The target is peptide methionine sulfoxide reductase MsrA: MLVSHAKNTAPCDGSAIYLAGGCFWGLEKVLSMIPGVIDTECGYANGYPLFIPDYMTVCSGKFGYCEAVRVCYDPALVKLERILDVFFLVIDPTLLNRQGNDRGIQYRTGIYWVDDGAEKIVTSYVESERKKHEEFYTEIGPLENFFDAEPYHQDYLDKNPDGYCHISKEEMEHIRKMFSDN

The starting design is a 71-residue minibinder: DEEILEKFKEELKEEVKKIAEENSDDEVIKRKAYKALAKLFIKYMPDGDYKDFKKAVEKFAELIEELIANR

This is the structural model for those sequences.
């Protein structure tokens, strides 16, 4: 699987998973809080790769890209299932092309793997998660392509703590508590 | 619409010419030409989706190649 579409990304000394869950500012923040996550990167995933996308072309909704976060994690410190636990706490898989008030194909949810181990884990996890819902629109599949979002978008909520975040303060606090008792 | 299509085509020619003047590498010119095509598609096809964009790529691929070759 080609992750080399992600130009100038830091090497990953672990495993990678790519998660689309609405606006990538809030999603990146939440995923970066998980102990064992080494690095996060906002980008544009699984679109029509005839040109290098940017925020404006992605926001048009015409070229198939979604906002996504590359998660580099140490599998000795955190399991993929634990990352998926956090992901499904902050996204709503019953919403088609939307999360919160952010509407468009660029805000669809998805879980995109780059290795067979991750494929097996995601497939098993989602089989169980699907049973909890009458509808399930979260995409499950391989990563086809990924392009870095502009530097302005990276670590956005660390740089701008009062910035837009579709994830509630209660959800953020819940995530912090999941990992603070150890 | 034939009038919209002709405006689209003329703007594409102008953008690719500009790109070819500013760049020397054929692959860079081609990639930027398809980005110009994407931006014009947004402008002229507000209701079009990416399947419609794929059709636009098929329609204009030869023109883009010709404009690059004849710079």
């Amino acid at each position: 699987m080609l992750v080399s579409h992600a130009k100038n990304t830091a090497p990953c000394d672990g495993s990678a998973i790519y998660l689309a869950g609405g606006c990538f500012w809030g999603l990146e923040k939440v995923l970066s809080m998980i102990p064992g996550v080494i690095d996060t990167e906002c980008g544009y995933a699984n679109g029509y790769p005839l040109f290098i996308p940017d925020y404006m072309t992605v926001c048009s909704g015409k070229f198939g890209y979604c906002e996504a976060v590359r998660v580099c994690y140490d599998p000795a410190l955190v399991k993929l299932e634990r990352i998926l636990d956090v992901f499904f706490l902050v996204i709503d898989p019953t919403l088609l092309n939307r999360q919160g008030n952010d509407r468009g194909i660029q805000y669809r949810t998805g879980i995109y793997w780059v290795d067979d181990g991750a494929e097996k884990i995601v497939t098993s996890y989602v089989e169980s998660e699907r049973k909890k819902h009458e509808e399930f629109y979260t995409e499950i599949g391989p990563l086809e392509n990924f392009f870095d979002a502009e530097p302005y978008h990276q670590d956005y909520l660390d740089k701008n703590p009062d910035g837009y975040c579709h994830i509630s303060k209660e959800e953020m606090e819940h995530i912090r508590k999941m990992f603070s008792d150890n | 619409d034939e009038e919209i299509l002709e405006k689209f085509k003329e703007e594409l020619k102008e953008e690719v010419k500009k790109i070819a003047e500013e760049n020397s590498d054929d692959e860079v010119i081609k990639r930027k030409a398809y980005k110009a095509l994407a931006k014009l598609f947004i402008k002229y096809m507000p209701d079009g989706d990416y399947k419609d964009f794929k059709k636009a790529v098929e329609k204009f691929a030869e023109l883009i190649e010709e404009l690059i070759a004849n710079r």

The site centres on target residues Y48 to F63, where loops offer the hydrophobic side chains of Y48, L50, F51, I52 and F63 beside charged D54 and K62. The binder meets them with helices 2 and 3 and the connecting loop. All structures and binding effects here are computed rather than measured. Each candidate is compared with the template, the best design so far.

Problem: Binder R31 touches target I52. Binder K35 meets target F51, hydrogen-bonds to the I52 backbone and forms a salt bridge with D54, while binder F53 contacts target Y48, F51 and F63. Do R31N, K35L and F53V bring about stronger predicted binding?

Solution: No, predicted binding weakens, and no reliable pose emerges. Leucine cannot make lysine's polar bonds, which may contribute.

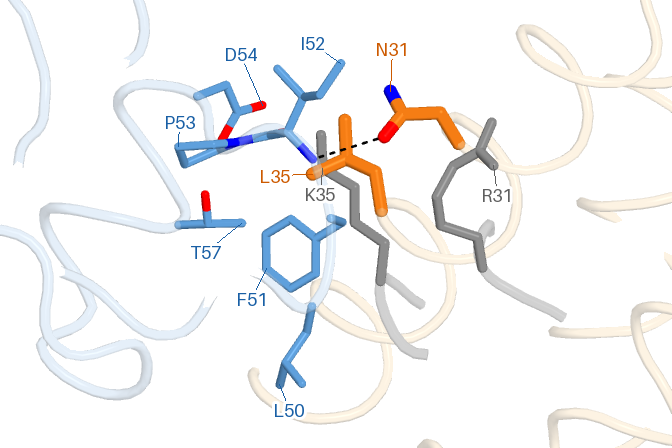
K35L and R31N near target I52 and D54, with old side chains gray, new ones orange and target residues blue. These views use one predicted model apiece and draw its polar contacts as dashes; a bond that most other predictions lack is treated as absent in the text.

Problem: Binder A38 rests against target F51 and F63, binder K54 against target Y48, and binder V57 against target L50. What happens to modelled affinity with A38M, K54A and V57P?

Solution: Modelled affinity falls sharply, leaving the placement uncertain. Methionine may crowd the aromatic rings, and proline may disrupt helix 3.

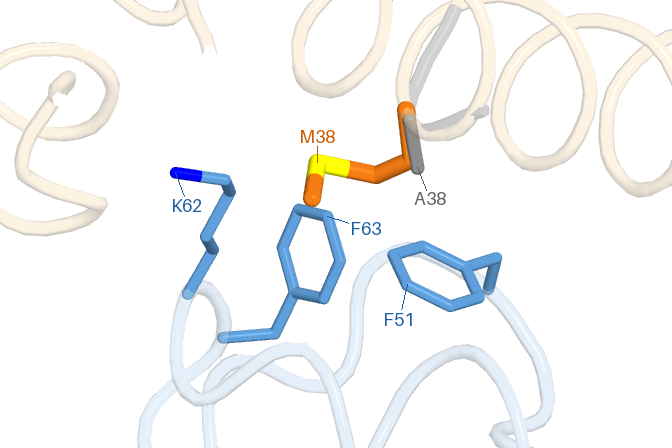
A38M overlaid on the template's pose, beside target F51 and F63.

Problem: Binder Y34 touches target L50. Binder Y50 lies along target K62, F63 and G64, bonding backbone to backbone with K62. How would you describe the predicted impact of Y34M and Y50D?

Solution: Strongly negative, most likely. No dependable pose results, but removing both rings may cost too much packing in this template.

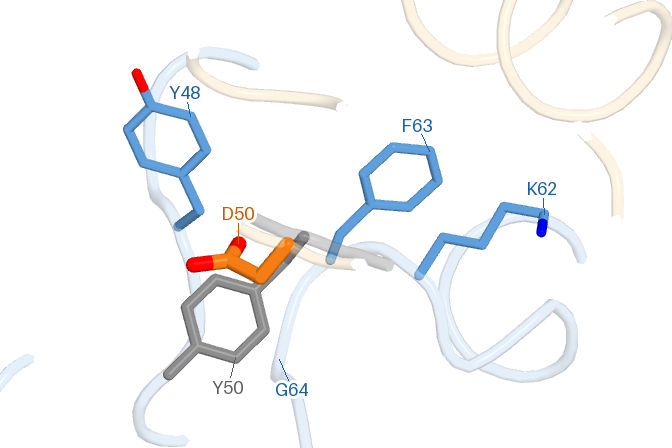
Y50D overlaid on the template's pose, near target K62, F63 and G64.

Problem: Binder K35 bonds to target I52 and D54, binder A38 meets target F51 and F63, and the binder's G48 backbone bonds to target K62. Are K35R, A38L and G48S deleterious to predicted binding?

Solution: Yes, severely, and the model cannot place the binder reliably. Position 38 may lack room for leucine, or the loop may need glycine's flexibility.

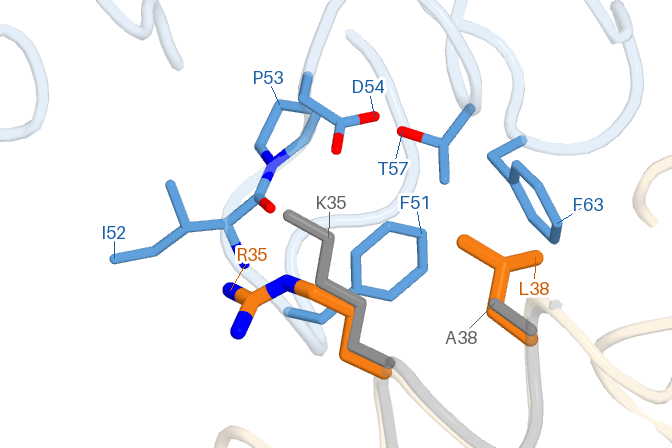
K35R and A38L overlaid on the template's pose, near target F51, D54 and F63.

Problem: Binder Y34 contacts target L50, while binder K35 and G48 bond to the target as before. Say we engineer in Y34F, K35N and G48Q. Gain, loss, or no real change?

Solution: A large predicted loss, with no trustworthy pose. Replacing G48 again accompanies a decline, though its role is not isolated.

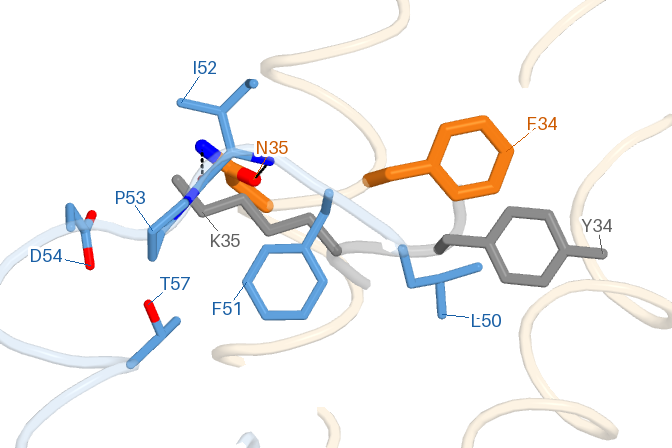
K35N and Y34F near target L50, I52 and D54.

Problem: Binder R31 touches target I52, binder F41 target K62, and binder F53 the target's aromatic cluster. Do R31M, F41W and F53L strengthen predicted binding?

Solution: No, predicted binding weakens greatly. Tryptophan may be too bulky, but no firm pose is available to check.

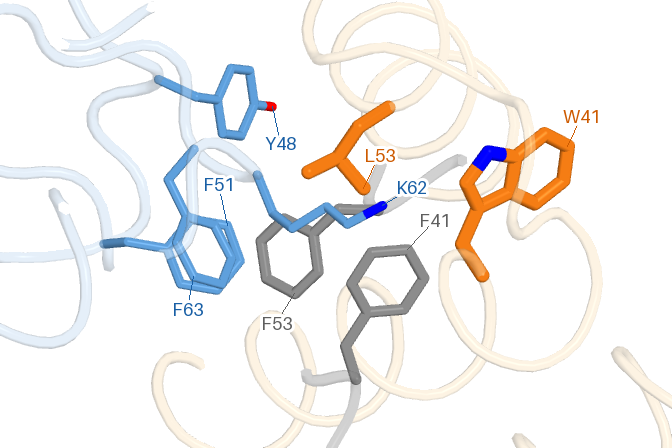
F53L and F41W near target Y48, F51, K62 and F63.

Problem: Binder K39 has no lasting target contact, binder I42 meets target S60, K62 and F63, and binder V57 touches target L50. What happens to affinity with K39H, I42L and V57G?

Solution: Predicted affinity rises, and this candidate becomes the template. H39 hydrogen-bonds to target D54 and touches M56 and T57, L42 adds target T57, and G57 only grazes target L50. The pose shifts: binder Y34 gains target V3 and I52, while binder K35 leans on I52 but loses its hydrogen bond, salt bridge and F51 contact. Broader coverage of the target's helix plausibly outweighs those losses.

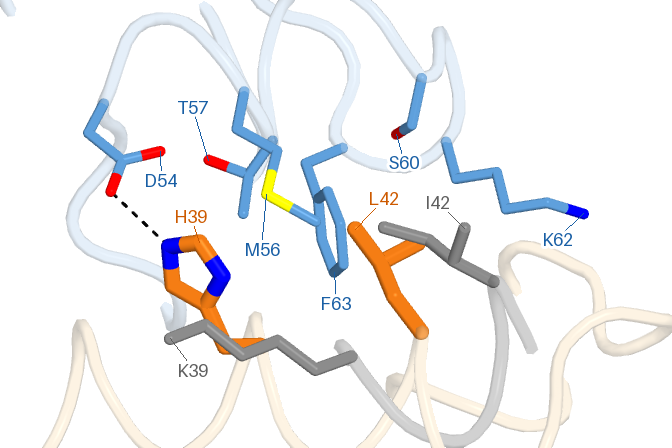
I42L and K39H near target D54, M56, T57 and F63.

Problem: Binder K35 now touches target I52 and D54, binder Y50 target Y48, and binder F53 target F51, K62 and F63. How would you describe the predicted impact of K35N, Y50D and F53I?

Solution: Positive, most likely, so all three carry forward. N35 hydrogen-bonds to target D54 and the I52 backbone, and I53 adds target Y48. Binder Y34 gains a backbone bond to target I52, and binder F41 and A61 reach target F63 and L50, respectively. K35N and Y50D appear in earlier losing candidates, so their value probably depends on the pose or accompanying edits.

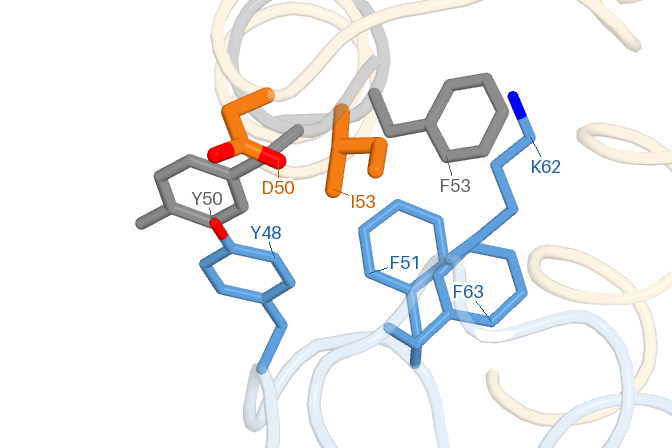
F53I and Y50D near target Y48, F51 and F63.

Problem: Binder R31 touches target I52, and binder N35 bonds to target I52 and D54. Are R31Q and N35Y deleterious?

Solution: Yes, the predicted harm is large. Q31 contacts target V3 instead. Y35 still bonds to target D54 but no longer to the I52 backbone, suggesting that a short amide bridges them better.

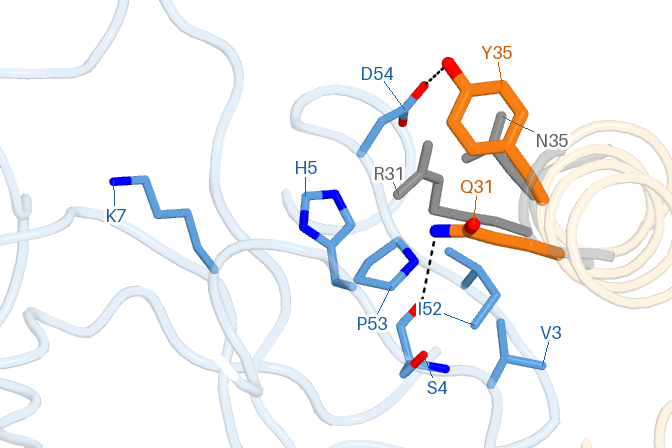
N35Y and R31Q near target V3, I52 and D54.

Problem: Binder A38 nestles against target F51, T57 and F63, and binder H39 engages target D54, M56 and T57. Say we introduce A38R and H39Y. Gain, loss, or no real change?

Solution: A large predicted loss, without a credible pose. Every larger residue tried at 38 accompanies a steep decline, hinting at a tight space.

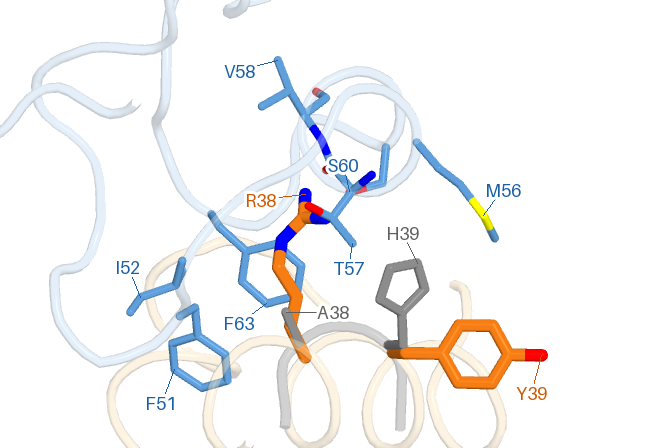
A38R and H39Y overlaid on the template's pose, near target F51, M56, T57 and F63.

Problem: Binder R31 touches target I52. Binder Y34 touches target L50 and I52, sharing a backbone bond with the latter. Do R31Y and Y34R bring about stronger binding than the template's?

Solution: Yes, stronger binding is predicted, and both edits join the template. Y31 keeps target I52 and adds F147, while R34 preserves the old contacts. The added aromatic packing may explain the gain, though neither edit is tested alone.

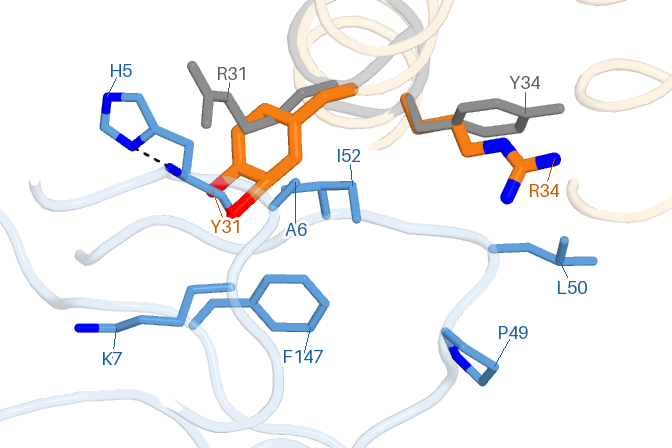
Y34R and R31Y near target L50, I52 and F147.

Problem: Binder K7, F8 and K9, in helix 1, make no persistent target contact. What happens to affinity with K7A, F8I and K9R?

Solution: Computed affinity falls. The new residues also stay off the target, yet binder I53 loses target Y48 and binder E58 gains target L50. Altered packing within the binder may act indirectly.

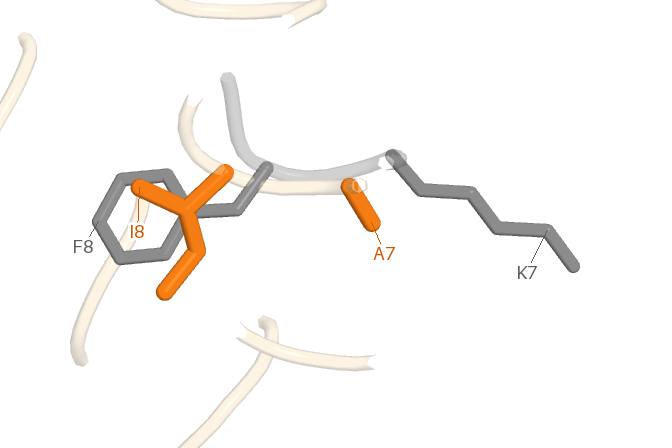
K7A and F8I, with no target residue near enough to draw.

Problem: Binder Y31 contacts target I52 and F147, binder L37 meets target F51, and binder G57 skims target L50 and F51. How would you describe the predicted impact of Y31Q, L37S and G57E?

Solution: Negative, most likely. S37 keeps target F51 and E57 meets target Y48 and L50, but Q31 lacks target F147, and binder H39 loses its packing against target D54. Giving up hydrophobic side chains may outweigh the additions.

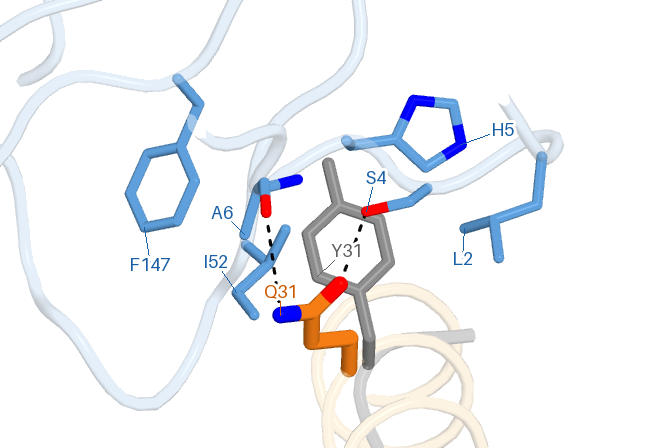
Y31Q near target I52 and F147.

Problem: Binder L42 meets target T57, S60, K62 and F63, and binder I53 meets target Y48, F51, K62 and F63. Are L42H and I53D deleterious to predicted binding?

Solution: Yes, markedly, and no convincing pose remains. Burying polar or charged groups against the aromatic cluster is probably costly.

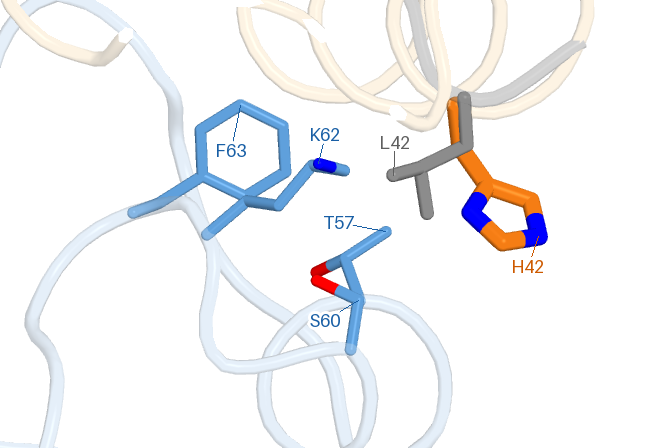
L42H overlaid on the template's pose, near target T57, S60, K62 and F63.

Problem: Binder H39 bonds to target D54, binder I53 sits against the aromatic cluster, and binder E58 brushes target L50. Say we engineer in H39N, I53Q and E58Y. Gain, loss, or no real change?

Solution: A large predicted loss, with the placement unresolved. A polar residue at 53 is again a suspect.

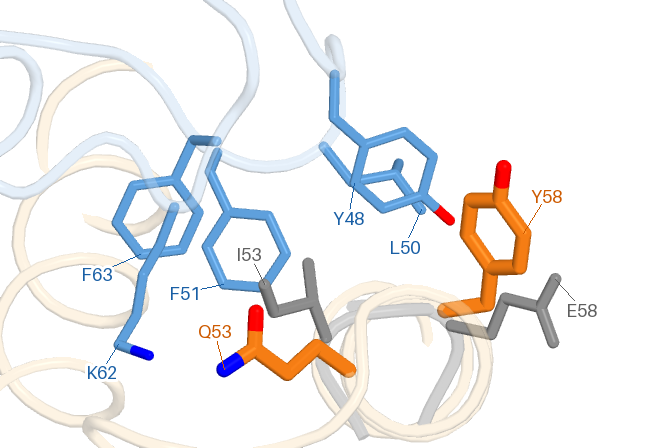
I53Q and E58Y overlaid on the template's pose, near target L50, F51 and F63.

Problem: Binder N35 bonds to target I52 and D54. Binder I53 contacts the aromatic cluster, including target Y48, which binder K54 hardly reaches. Do N35S, I53W and K54G strengthen predicted binding?

Solution: No, predicted binding weakens greatly. S35 touches target I52 without either hydrogen bond, W53 loses target Y48, and G54 only grazes target L50. Binder R34 also loses its backbone bond, so a broken polar network probably contributes.

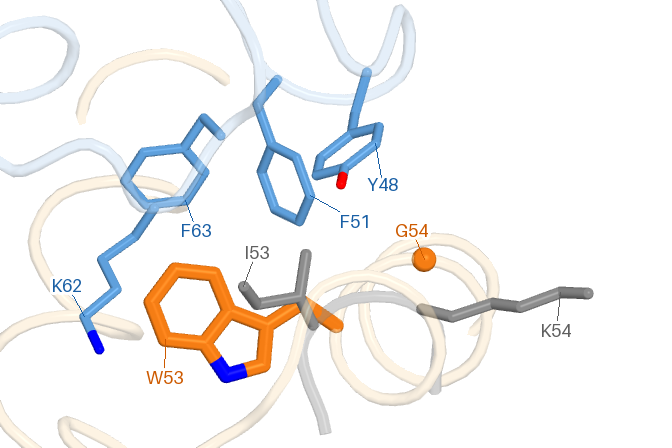
I53W and K54G near target Y48, F51 and F63.

Problem: Binder N35 bridges target I52 and D54, and binder L37 leans on target F51. What happens to affinity with N35A and L37D?

Solution: Expected affinity falls steeply, and the pose is uncertain. Likely causes are alanine's lack of a bonding group and aspartate's charge beside a hydrophobic ring.

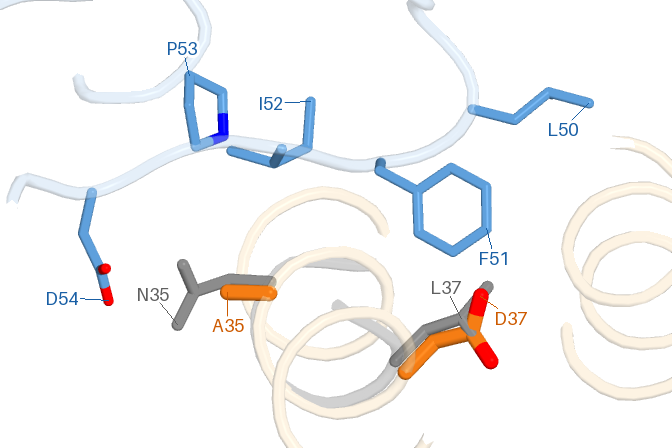
N35A and L37D overlaid on the template's pose, near target F51, I52 and D54.

Problem: Binder K17 in helix 1 and K51 in helix 3 have no consistent target partner. How would you describe the predicted impact of K17R and K51E?

Solution: Negligible, most likely. Neither new residue engages the target, which probably explains the tolerance, and the template stays unchanged.

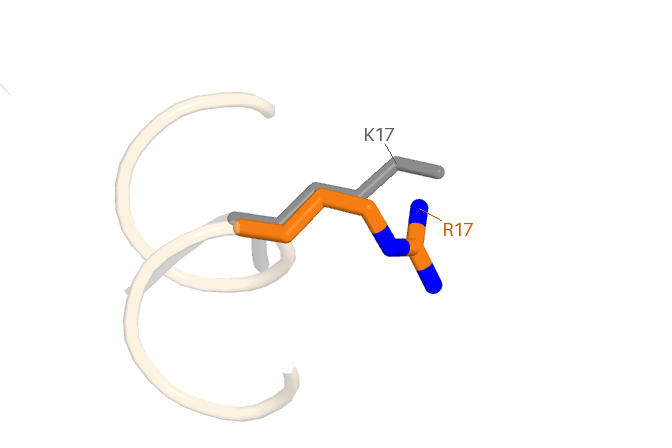
K17R, with no target residue near enough to draw.

The best design carries R31Y, Y34R, K35N, K39H, I42L, Y50D, F53I and V57G. Its interface is confidently modelled, and it is predicted to bind far better than the start.

Its sequence is: DEEILEKFKEELKEEVKKIAEENSDDEVIKYKARNALAHLFLKYMPDGDDKDIKKAGEKFAELIEELIANR

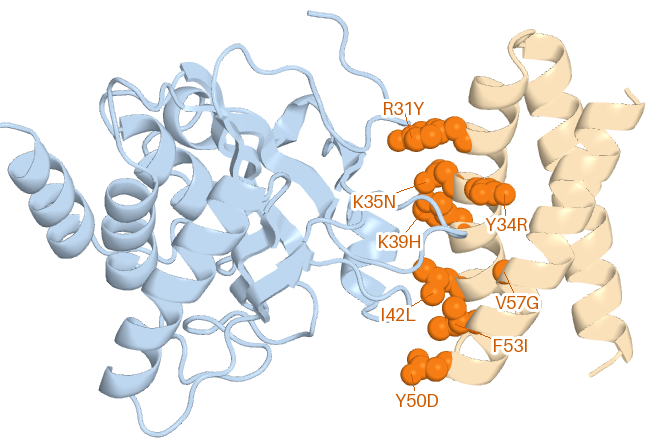
The final complex, with the target pale blue, the binder pale orange and side chains changed from the start as orange spheres.

The predictions favor hydrophobic cover for the target's aromatic cluster of Y48, F51 and F63, supplied by binder L37, F41, L42 and I53 with a small A38. Alongside, they favor hydrogen bonds: a short amide at binder 35 for target D54 and the I52 backbone, histidine at binder 39 for target D54, and backbone bonds from binder R34 to target I52 and from binder P46 and G48 to target K62. An aromatic residue at binder 31 extends the interface to target F147, while binder R34 and A61 cover target L50.

Because the edits come in groups, the cautions are inferences. In the binder, the predictions disfavor enlarging A38, replacing G48, trading away N35, putting polar or charged residues at 37, 42 or 53, and assuming that helix 1 is free to change because its residues miss the target.